Side-chain edits in a minibinder for an ABC transporter ATPase

The target is an ABC transporter ATPase from unclassified Flavobacteriaceae, possibly a single domain of it.

Target sequence: MVVPFSQLPDHSRIWIYPSSRRFTDSEMVQLQSDIEQFLTDWTAHGASLSAGYCIPHQQFIVFSLDEANQQATGCSIDKSVHFIQALEQSLSVRLLDKMNVHYSQDGTIQVVDLKVFKKMSKSGQVLPSTTVFNHLVTTKAEFESHWETSADQSWHSRYF

Starting binder sequence: MEIVKEMARFLLKYPGFDLKRFKDAFGDDEDEALIFILLYLPDEMSIEEIRRNFKELFRYLKSQ

Folding the sequences together gives this model.
């Protein structure tokens, strides 16, 4: 069943699909409806599965799943990727490109190719203190503590 | 070798993965390439399993 993201325990798994752009307010309404339906269907086949989502900054689609009590699961990674591909088509965005870097500058989320981020690091356009988004986090606890962080506290530190 | 080919097959079929872009971005920098392979693979395999096989996987991908 679908539950509020805040109610999921710390060990819940996390999936992050970073968008190539910020979603509009009307797109956010559509996303919330489509994601709620997907998570309902995704968790319907098994025992007491609990799933939630959030869309931080109107730009990152985050799923979380608590599997602590299930005997079997039909939660297929292929089904979640197919759902995200359908969103890419309907919204004309990229959500599955993991070689772009997301960082914050002047209160807005910037998205650049990795090569561009490296050049910005060498020229001082981004700094070790720059807020970045660490998509390597895999649990809700890690997401809450280490996802949105300074570059020097993330794998991005290797570029400074 | 079988697990390396399985990892490679998953990556090459992943909708957001582009092998040429990957090869152009990393060249011979194995540590950097590992970061990005971990971004794609953690849902399917453990981090320990990926790290154990990474050098062979990286060489295999570059040969493709």
């Amino acid at each position: 069943m679908v539950v509020p993201f805040s109610q999921l325990p710390d060990h819940s798994r996390i999936w992050i699909y970073p968008s190539s752009r910020r979603f509009t307010d009307s797109e956010m309404v559509q996303l919330q409806s489509d994601i709620e339906q997907f998570l309902t269907d995704w968790t319907a086949h098994g025992a007491s599965l609990s799933a939630g989502y959030c869309i931080p900054h109107q730009q990152f689609i985050v799923f979380s799943l608590d599997e602590a009590n299930q005997q079997a699961t039909g939660c297929s990674i292929d089904k979640s990727v197919h759902f995200i591909q359908a969103l890419e088509q309907s919204l004309s965005v990229r959500l599955l490109d993991k070689m772009n870097v997301h960082y914050s500058q002047d209160g807005t989320i910037q998205v650049v190719d990795l090569k561009v981020f490296k050049k910005m690091s060498k020229s001082g356009q981004v700094l070790p203190s720059t807020t970045v988004f660490n998509h390597l986090v895999t649990t809700k606890a890690e997401f809450e503590s280490h996802w949105e962080t300074s570059a020097d506290q993330s794998w991005h530190s290797r570029y400074f | 070798m079988e697990i390396v080919k399985e990892m490679a097959r998953f990556l090459l079929k992943y909708p957001g993965f582009d092998l040429k872009r990957f090869k152009d971005a990393f060249g011979d920098d194995e540590d950097e390439a590992l970061i990005f392979i971990l971004l794609y693979l953690p849902d399917e395999m453990s981090i320990e399993e990926i790290r154990r096989n990474f050098k062979e996987l990286f060489r295999y991908l570059k040969s493709q």

All structures and binding effects here are computed predictions, and experiments might show otherwise.

Trial 1. Problem: In the binder's third helix, D43 hydrogen-bonds to target W15 and rests against target I77, which binder E44 only grazes. Does the D43L, E44Y variant gain or lose affinity? Solution: It gains predicted affinity and becomes the incumbent. L43 lies against target W15 and I77, Y44 also meets I77, and binder K13 gains a salt bridge to target D78. Covering this hydrophobic patch probably helps, though neither edit can be credited alone.

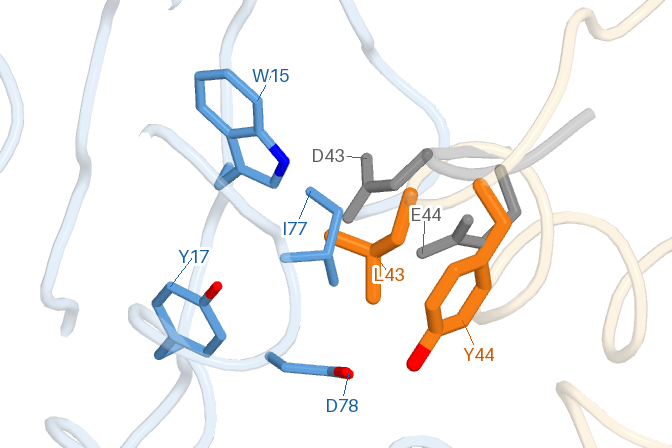
D43L and E44Y near target W15, Y17, I77 and D78, with old side chains gray, new ones orange and target residues blue. Dashes in these pictures mark polar contacts in a single prediction; only those that persist from model to model count as bonds in the text.

Trial 2. Problem: Binder D29, in a loop, and D31, in helix 3, both skim target R158. Could you tell me whether D29W with D31W loses or gains affinity relative to the incumbent? Solution: A large loss is predicted. W31 contacts target W155, R158 and Y159, but W29 finds no steady partner. Removing two negative charges near an arginine may cost more than the aromatic packing returns.

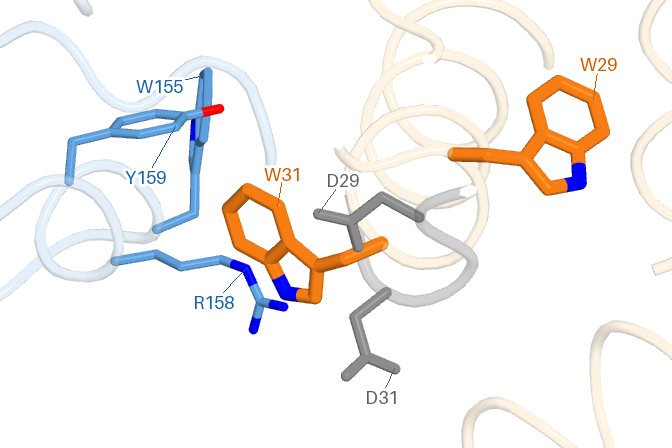
D29W and D31W with target W155, R158 and Y159.

Trial 3. Problem: Binder F26, in helix 2, sits against target M99 and L114. What is F26Y likely to do to binding? Solution: Likely nothing, the prediction says, so F26 stays. Y26 touches the same two residues, which suggests that the added hydroxyl matters little.

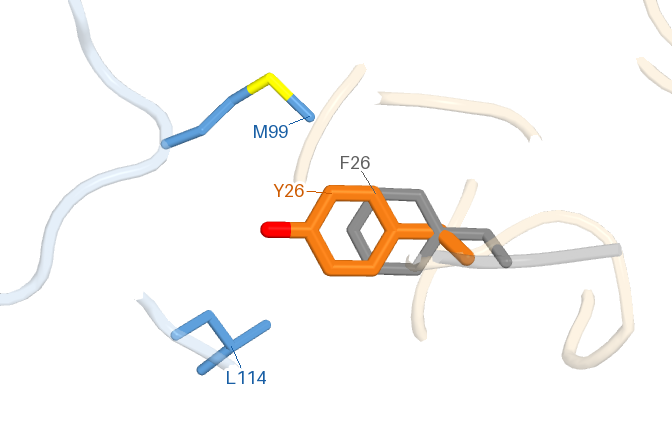
F26Y beside target M99 and L114.

Trial 4. Problem: Binder loop residue Y14 leans on target L96, and binder Y44 on target I77. Y14V with Y44R: keep or toss? Solution: Toss; modelled binding worsens. R44 forms a salt bridge with target D78 while binder K13 loses its own, and V14 makes no lasting contact. An exchanged salt bridge probably cannot repay the loss of two rings from hydrophobic surfaces.

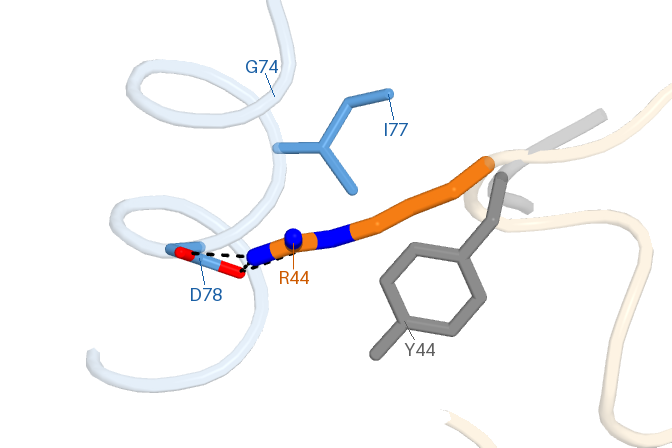
Y44R with target G74, I77 and D78.

Trial 5. Problem: Binder L38, in helix 3, hardly reaches target L136. Is L38A positive, negative or null for affinity? Solution: Negative, by prediction. A38 makes similarly faint contact, and binder Y44 even gains a hydrogen bond to target D78, so the contacts do not explain the loss.

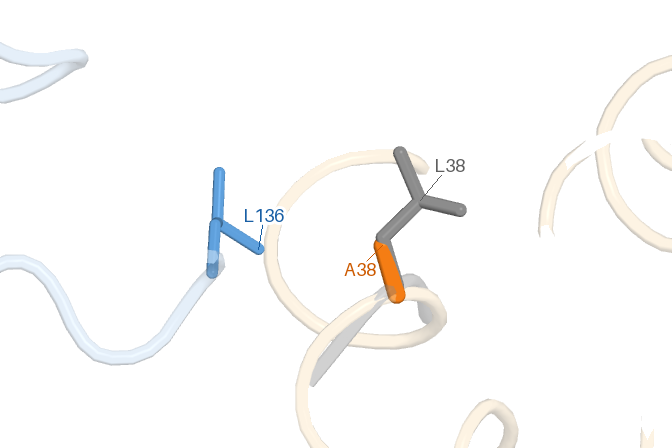
L38A beside target L136.

Trial 6. Problem: Binder A25, in helix 2, brushes target M99, and binder D31 brushes target R158. Does the A25I, D31E variant bind more tightly or more loosely than the incumbent? Solution: Neither; it is expected to bind about as well, and is not adopted. I25 nestles against target M99 and L114, and E31 pairs with R158. Losses elsewhere, including the salt bridge from binder K13 to target D78, may cancel these gains.

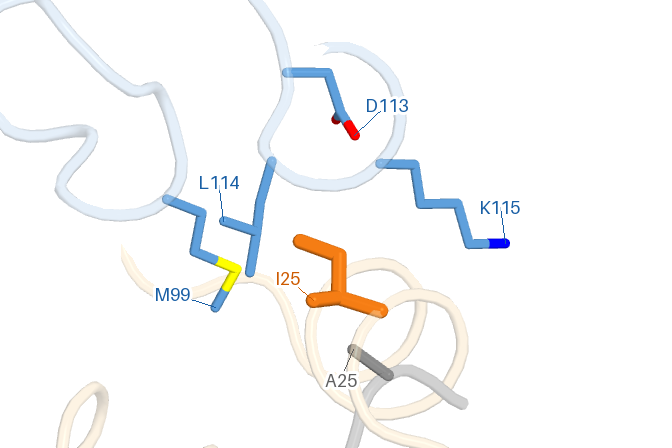
A25I with target M99, D113, L114 and K115.

Trial 7. Problem: Binder Y40, in helix 3, lies along target K98 and hydrogen-bonds to its backbone, while binder D31 grazes target R158. Does D31Y with Y40W gain or lose affinity? Solution: It loses heavily in predicted affinity. Y31 meets R158, and W40 spreads over target L96, D97 and K98 without the hydrogen bond. The missing hydroxyl, the extra bulk or the lost negative charge could each be responsible.

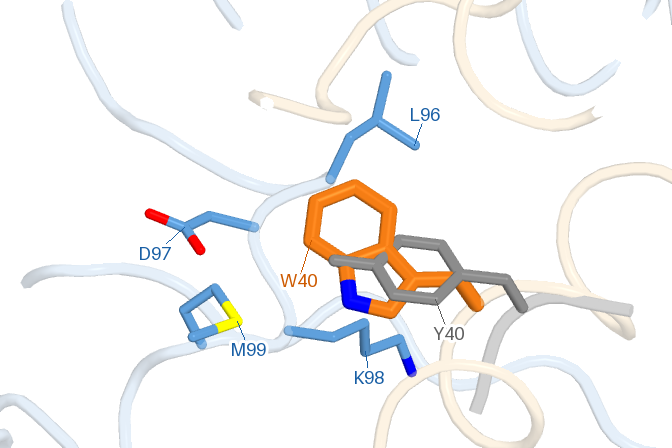
Y40W with target L96, D97, K98 and M99.

Trial 8. Problem: In the binder's loop, Y14 touches target L96, and P15 fits against target V81, Q85 and L96. Could you say whether Y14Q with P15H loses or gains affinity against the incumbent? Solution: It loses computed affinity. Q14 has no stable partner, and H15 retains only Q85. These polar replacements seem poorly suited to a largely hydrophobic patch.

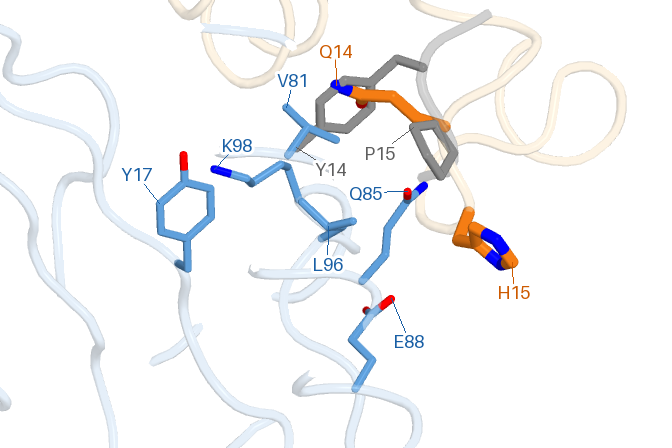
Y14Q and P15H with target residues including V81, Q85 and L96.

Trial 9. Problem: Binder R21, in helix 2, forms salt bridges with target D97 and D113 and touches target M99; binder Y44 covers target I77. What are R21L and Y44Q together likely to do to binding? Solution: They are predicted to diminish it. Q44 still reaches I77, but L21 only skims M99. Losing the salt bridges is a plausible cause, although the lost ring may contribute.

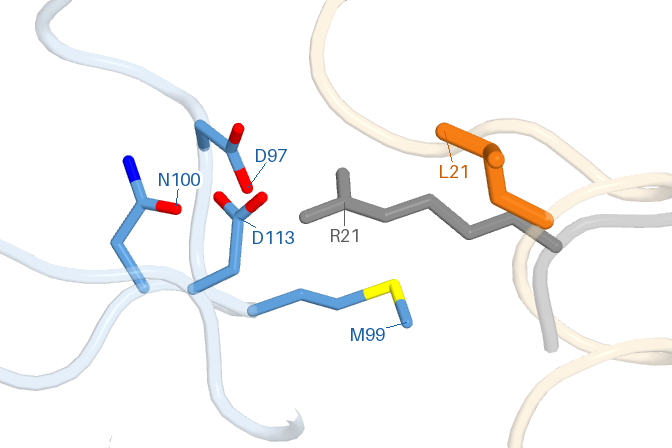
R21L with target D97, M99, N100 and D113.

Trial 10. Problem: Binder K13, in helix 1, pairs with target D78, as binder R21 does with target D97 and D113. K13I with R21H: keep or toss? Solution: Toss; predicted binding worsens. I13 makes no steady contact, while H21 touches target M99 and hydrogen-bonds to D113. A shorter, mostly neutral histidine probably serves these acids less well than arginine, though its effect is not separated from that of K13I.

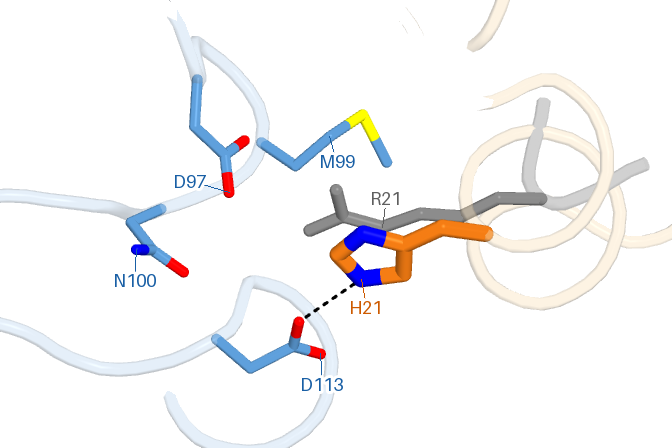
R21H with target D97, M99, N100 and D113.

Trial 11. Problem: Binder Y44 rests on target I77. How would you rate Y44R alone for affinity: positive, negative or null? Solution: Negative, as modelled. R44 lies against target G74 and I77, but binder L43 loses touch with I77 and binder K13 loses its bridge to target D78. A positive charge may suit this spot poorly, and could account for some of the loss in trial 4.

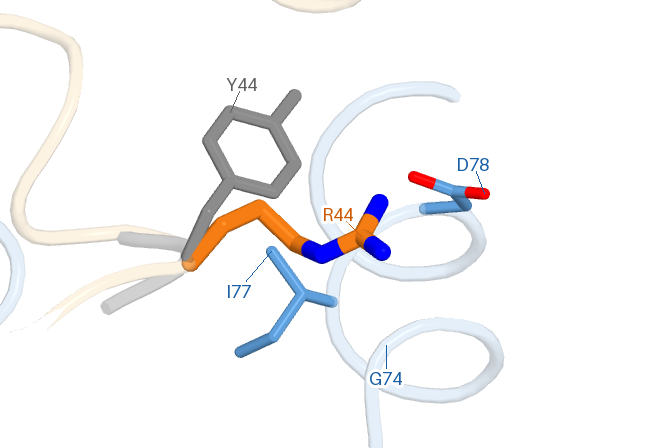
Y44R beside target G74, I77 and D78.

Trial 12. Problem: Binder R21 bridges target D97 and D113, and binder L38 just reaches target L136. Would the R21S, L38Y variant bind more tightly or more loosely than the incumbent? Solution: More loosely, according to the prediction. S21 holds no steady contact, and Y38 still only grazes L136. Every variant lacking R21 has fared worse, which points to its charge and reach, although each carries a second edit.

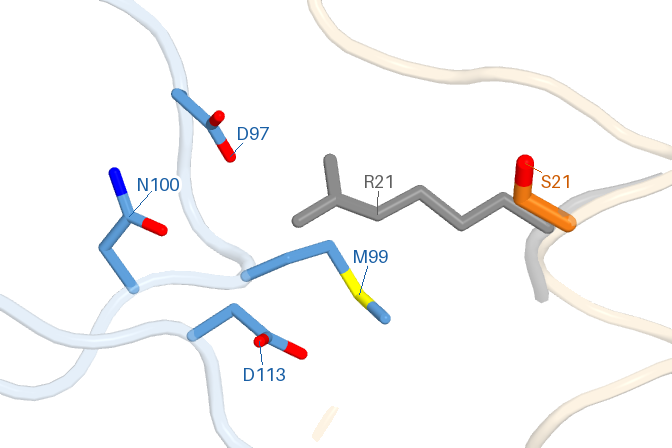
R21S with target D97, M99, N100 and D113.

Trial 13. Problem: In helix 3, binder F36 contacts target M99, L114 and W155, and binder P42 makes a backbone hydrogen bond to target R13. Does F36L with P42K gain or lose affinity? Solution: It gains predicted affinity, and both edits enter the incumbent. The binder shifts on the target, with L36 keeping M99 and L114 but leaving W155. K42 lies along target L136 and T138 and hydrogen-bonds to the backbone of target V137. Engaging this loop may explain the gain, but so may the smaller side chain at 36 letting the helix resettle.

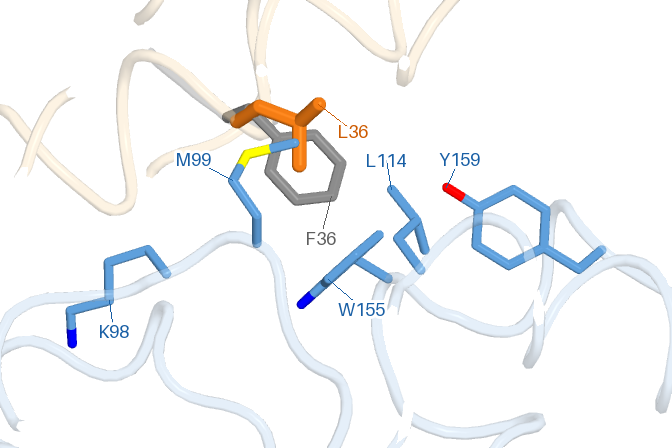
F36L with target K98, M99, L114, W155 and Y159.

Trial 14. Problem: Binder L39, in helix 3, sits among target K98, H135, L136 and W155. Can you tell me whether L39D loses or gains affinity relative to the new incumbent? Solution: Its computed affinity falls sharply. D39 forms a salt bridge with K98 and still touches L136, but gives up H135 and W155. Stripping water from a carboxylate in this largely nonpolar site probably costs more than the bridge supplies.

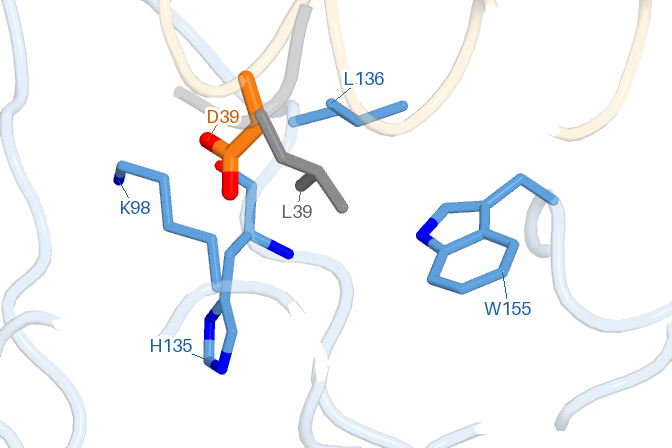
L39D among target K98, H135, L136 and W155.

Trial 15. Problem: Binder P15 touches target V81, Q85 and L96, while binder Y40 contacts target K98 and M99 and hydrogen-bonds to the K98 backbone. What is P15L with Y40F likely to do to binding? Solution: It is expected to diminish it greatly. The binder cannot be placed reliably on the target, so there are no new contacts to interpret. Losing proline's rigidity or tyrosine's hydroxyl might matter, but that is conjecture.

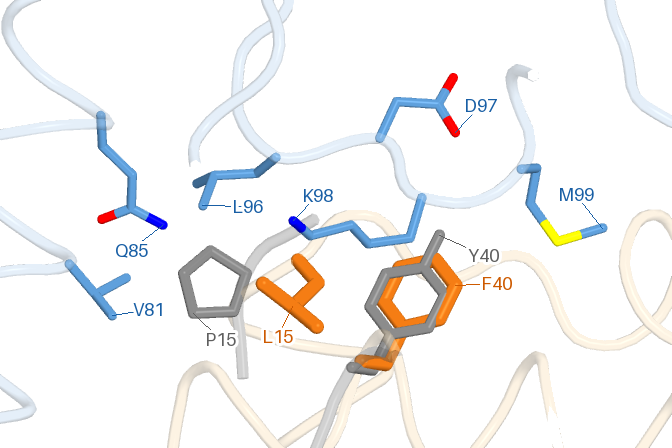
P15L and Y40F with target V81, Q85, L96, D97, K98 and M99.

Trial 16. Problem: Binder L43 now touches target Y17 and K98 and makes a backbone hydrogen bond to target W15. L43D: keep or toss? Solution: Keep; predicted binding improves, and this variant becomes the incumbent. D43 forms a salt bridge with K98, rests on W15 and makes backbone hydrogen bonds to target R13 and W15. Charge pairing is the likely benefit. Since this restores the starting residue, either E44Y drives the gain in trial 1 or the shifted binder has different needs here.

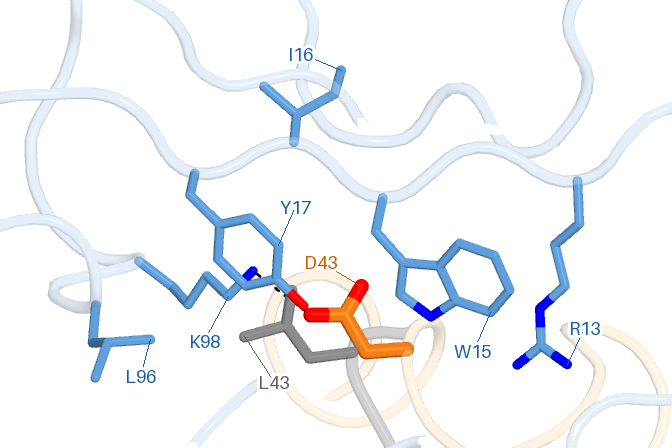
L43D with target residues including R13, W15, Y17 and K98.

Trial 17. Problem: With D43 in place, binder L39 contacts target H135, L136 and W155. Is L39D positive, negative or null for affinity in this setting? Solution: Strongly negative, by prediction. D39 again pairs with target K98 and abandons H135 and W155. The same leucine-to-aspartate edit, reaching the same lysine, has opposite effects at 39 and 43, probably because position 39 depends on hydrophobic packing.

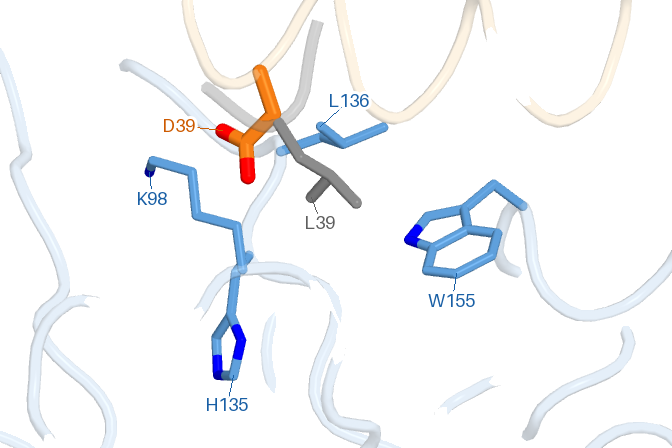
L39D with target K98, H135, L136 and W155.

Trial 18. Problem: Binder Y40 lies against target K98 and M99, and binder D43 pairs with that same lysine. Does the Y40R, D43K variant bind more tightly or more loosely than the incumbent? Solution: Far more loosely, as computed. R40 keeps both neighbors and K43 keeps the backbone hydrogen bonds, but a positive charge now sits beside K98 in place of the salt bridge. Repulsion is a likely cause, and the arginine may add to it.

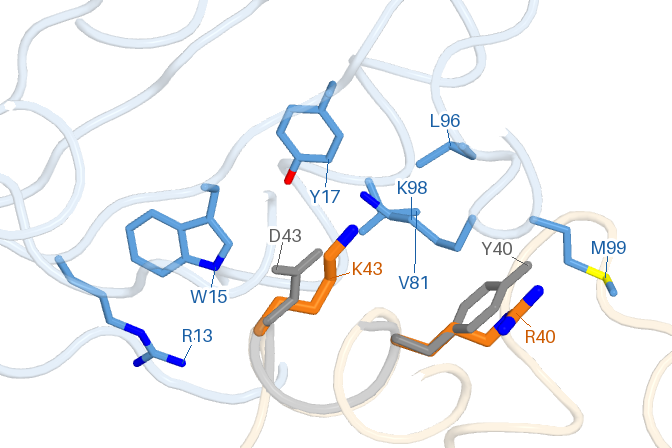
Y40R and D43K with target residues including R13, W15, K98 and M99.

Trial 19. Problem: Binder Y44 still covers target I77. Does Y44I gain or lose affinity? Solution: Neither; predicted affinity is about unchanged, and Y44 stays. I44 also rests on I77, suggesting that a hydrophobic side chain suffices here without being aromatic.

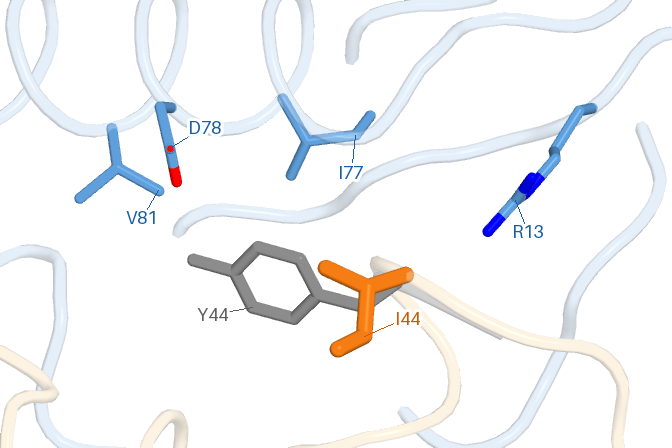
Y44I with target R13, I77, D78 and V81.

The best design overall is the incumbent from trial 16. It differs from the start by F36L, P42K and E44Y, ranks far above it in predicted binding, and has a confidently modelled interface.

Final binder sequence: MEIVKEMARFLLKYPGFDLKRFKDAFGDDEDEALILILLYLKDYMSIEEIRRNFKELFRYLKSQ

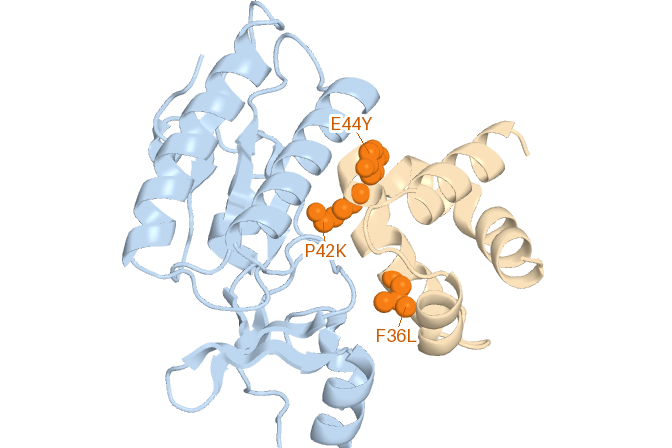
The whole final complex, with the target pale blue, the binder pale orange and side chains that differ from the start as orange spheres.

What does this target want from a binder? The predictions favor an interface carried mainly by helix 3. Single edits give the clearest evidence: leucine at 39 against target H135, L136 and W155, aspartate at 43 beside target K98, and tyrosine or isoleucine at 44 over target I77. Leucine also outperforms alanine at 38, for unclear reasons. Binder L36 and K42 are favored as a pair, meeting target M99 and the target loop from H135 to T138, respectively.

Paired edits suggest keeping binder R21 for target D97 and D113, binder Y14 and P15 for target V81 and L96, and binder Y40 for target K98 and M99. Binder E32 bridges target K118 and R158, and binder I35 rests on target W155, though neither is tested.

The predictions argue against an acid at 39, arginine at 44, positive charges at 40 and 43 together, and, less certainly, bulky aromatics in place of the acids at 29 and 31. They favor a new salt bridge where the surroundings suit a charge, and disfavor one that displaces important hydrophobic packing.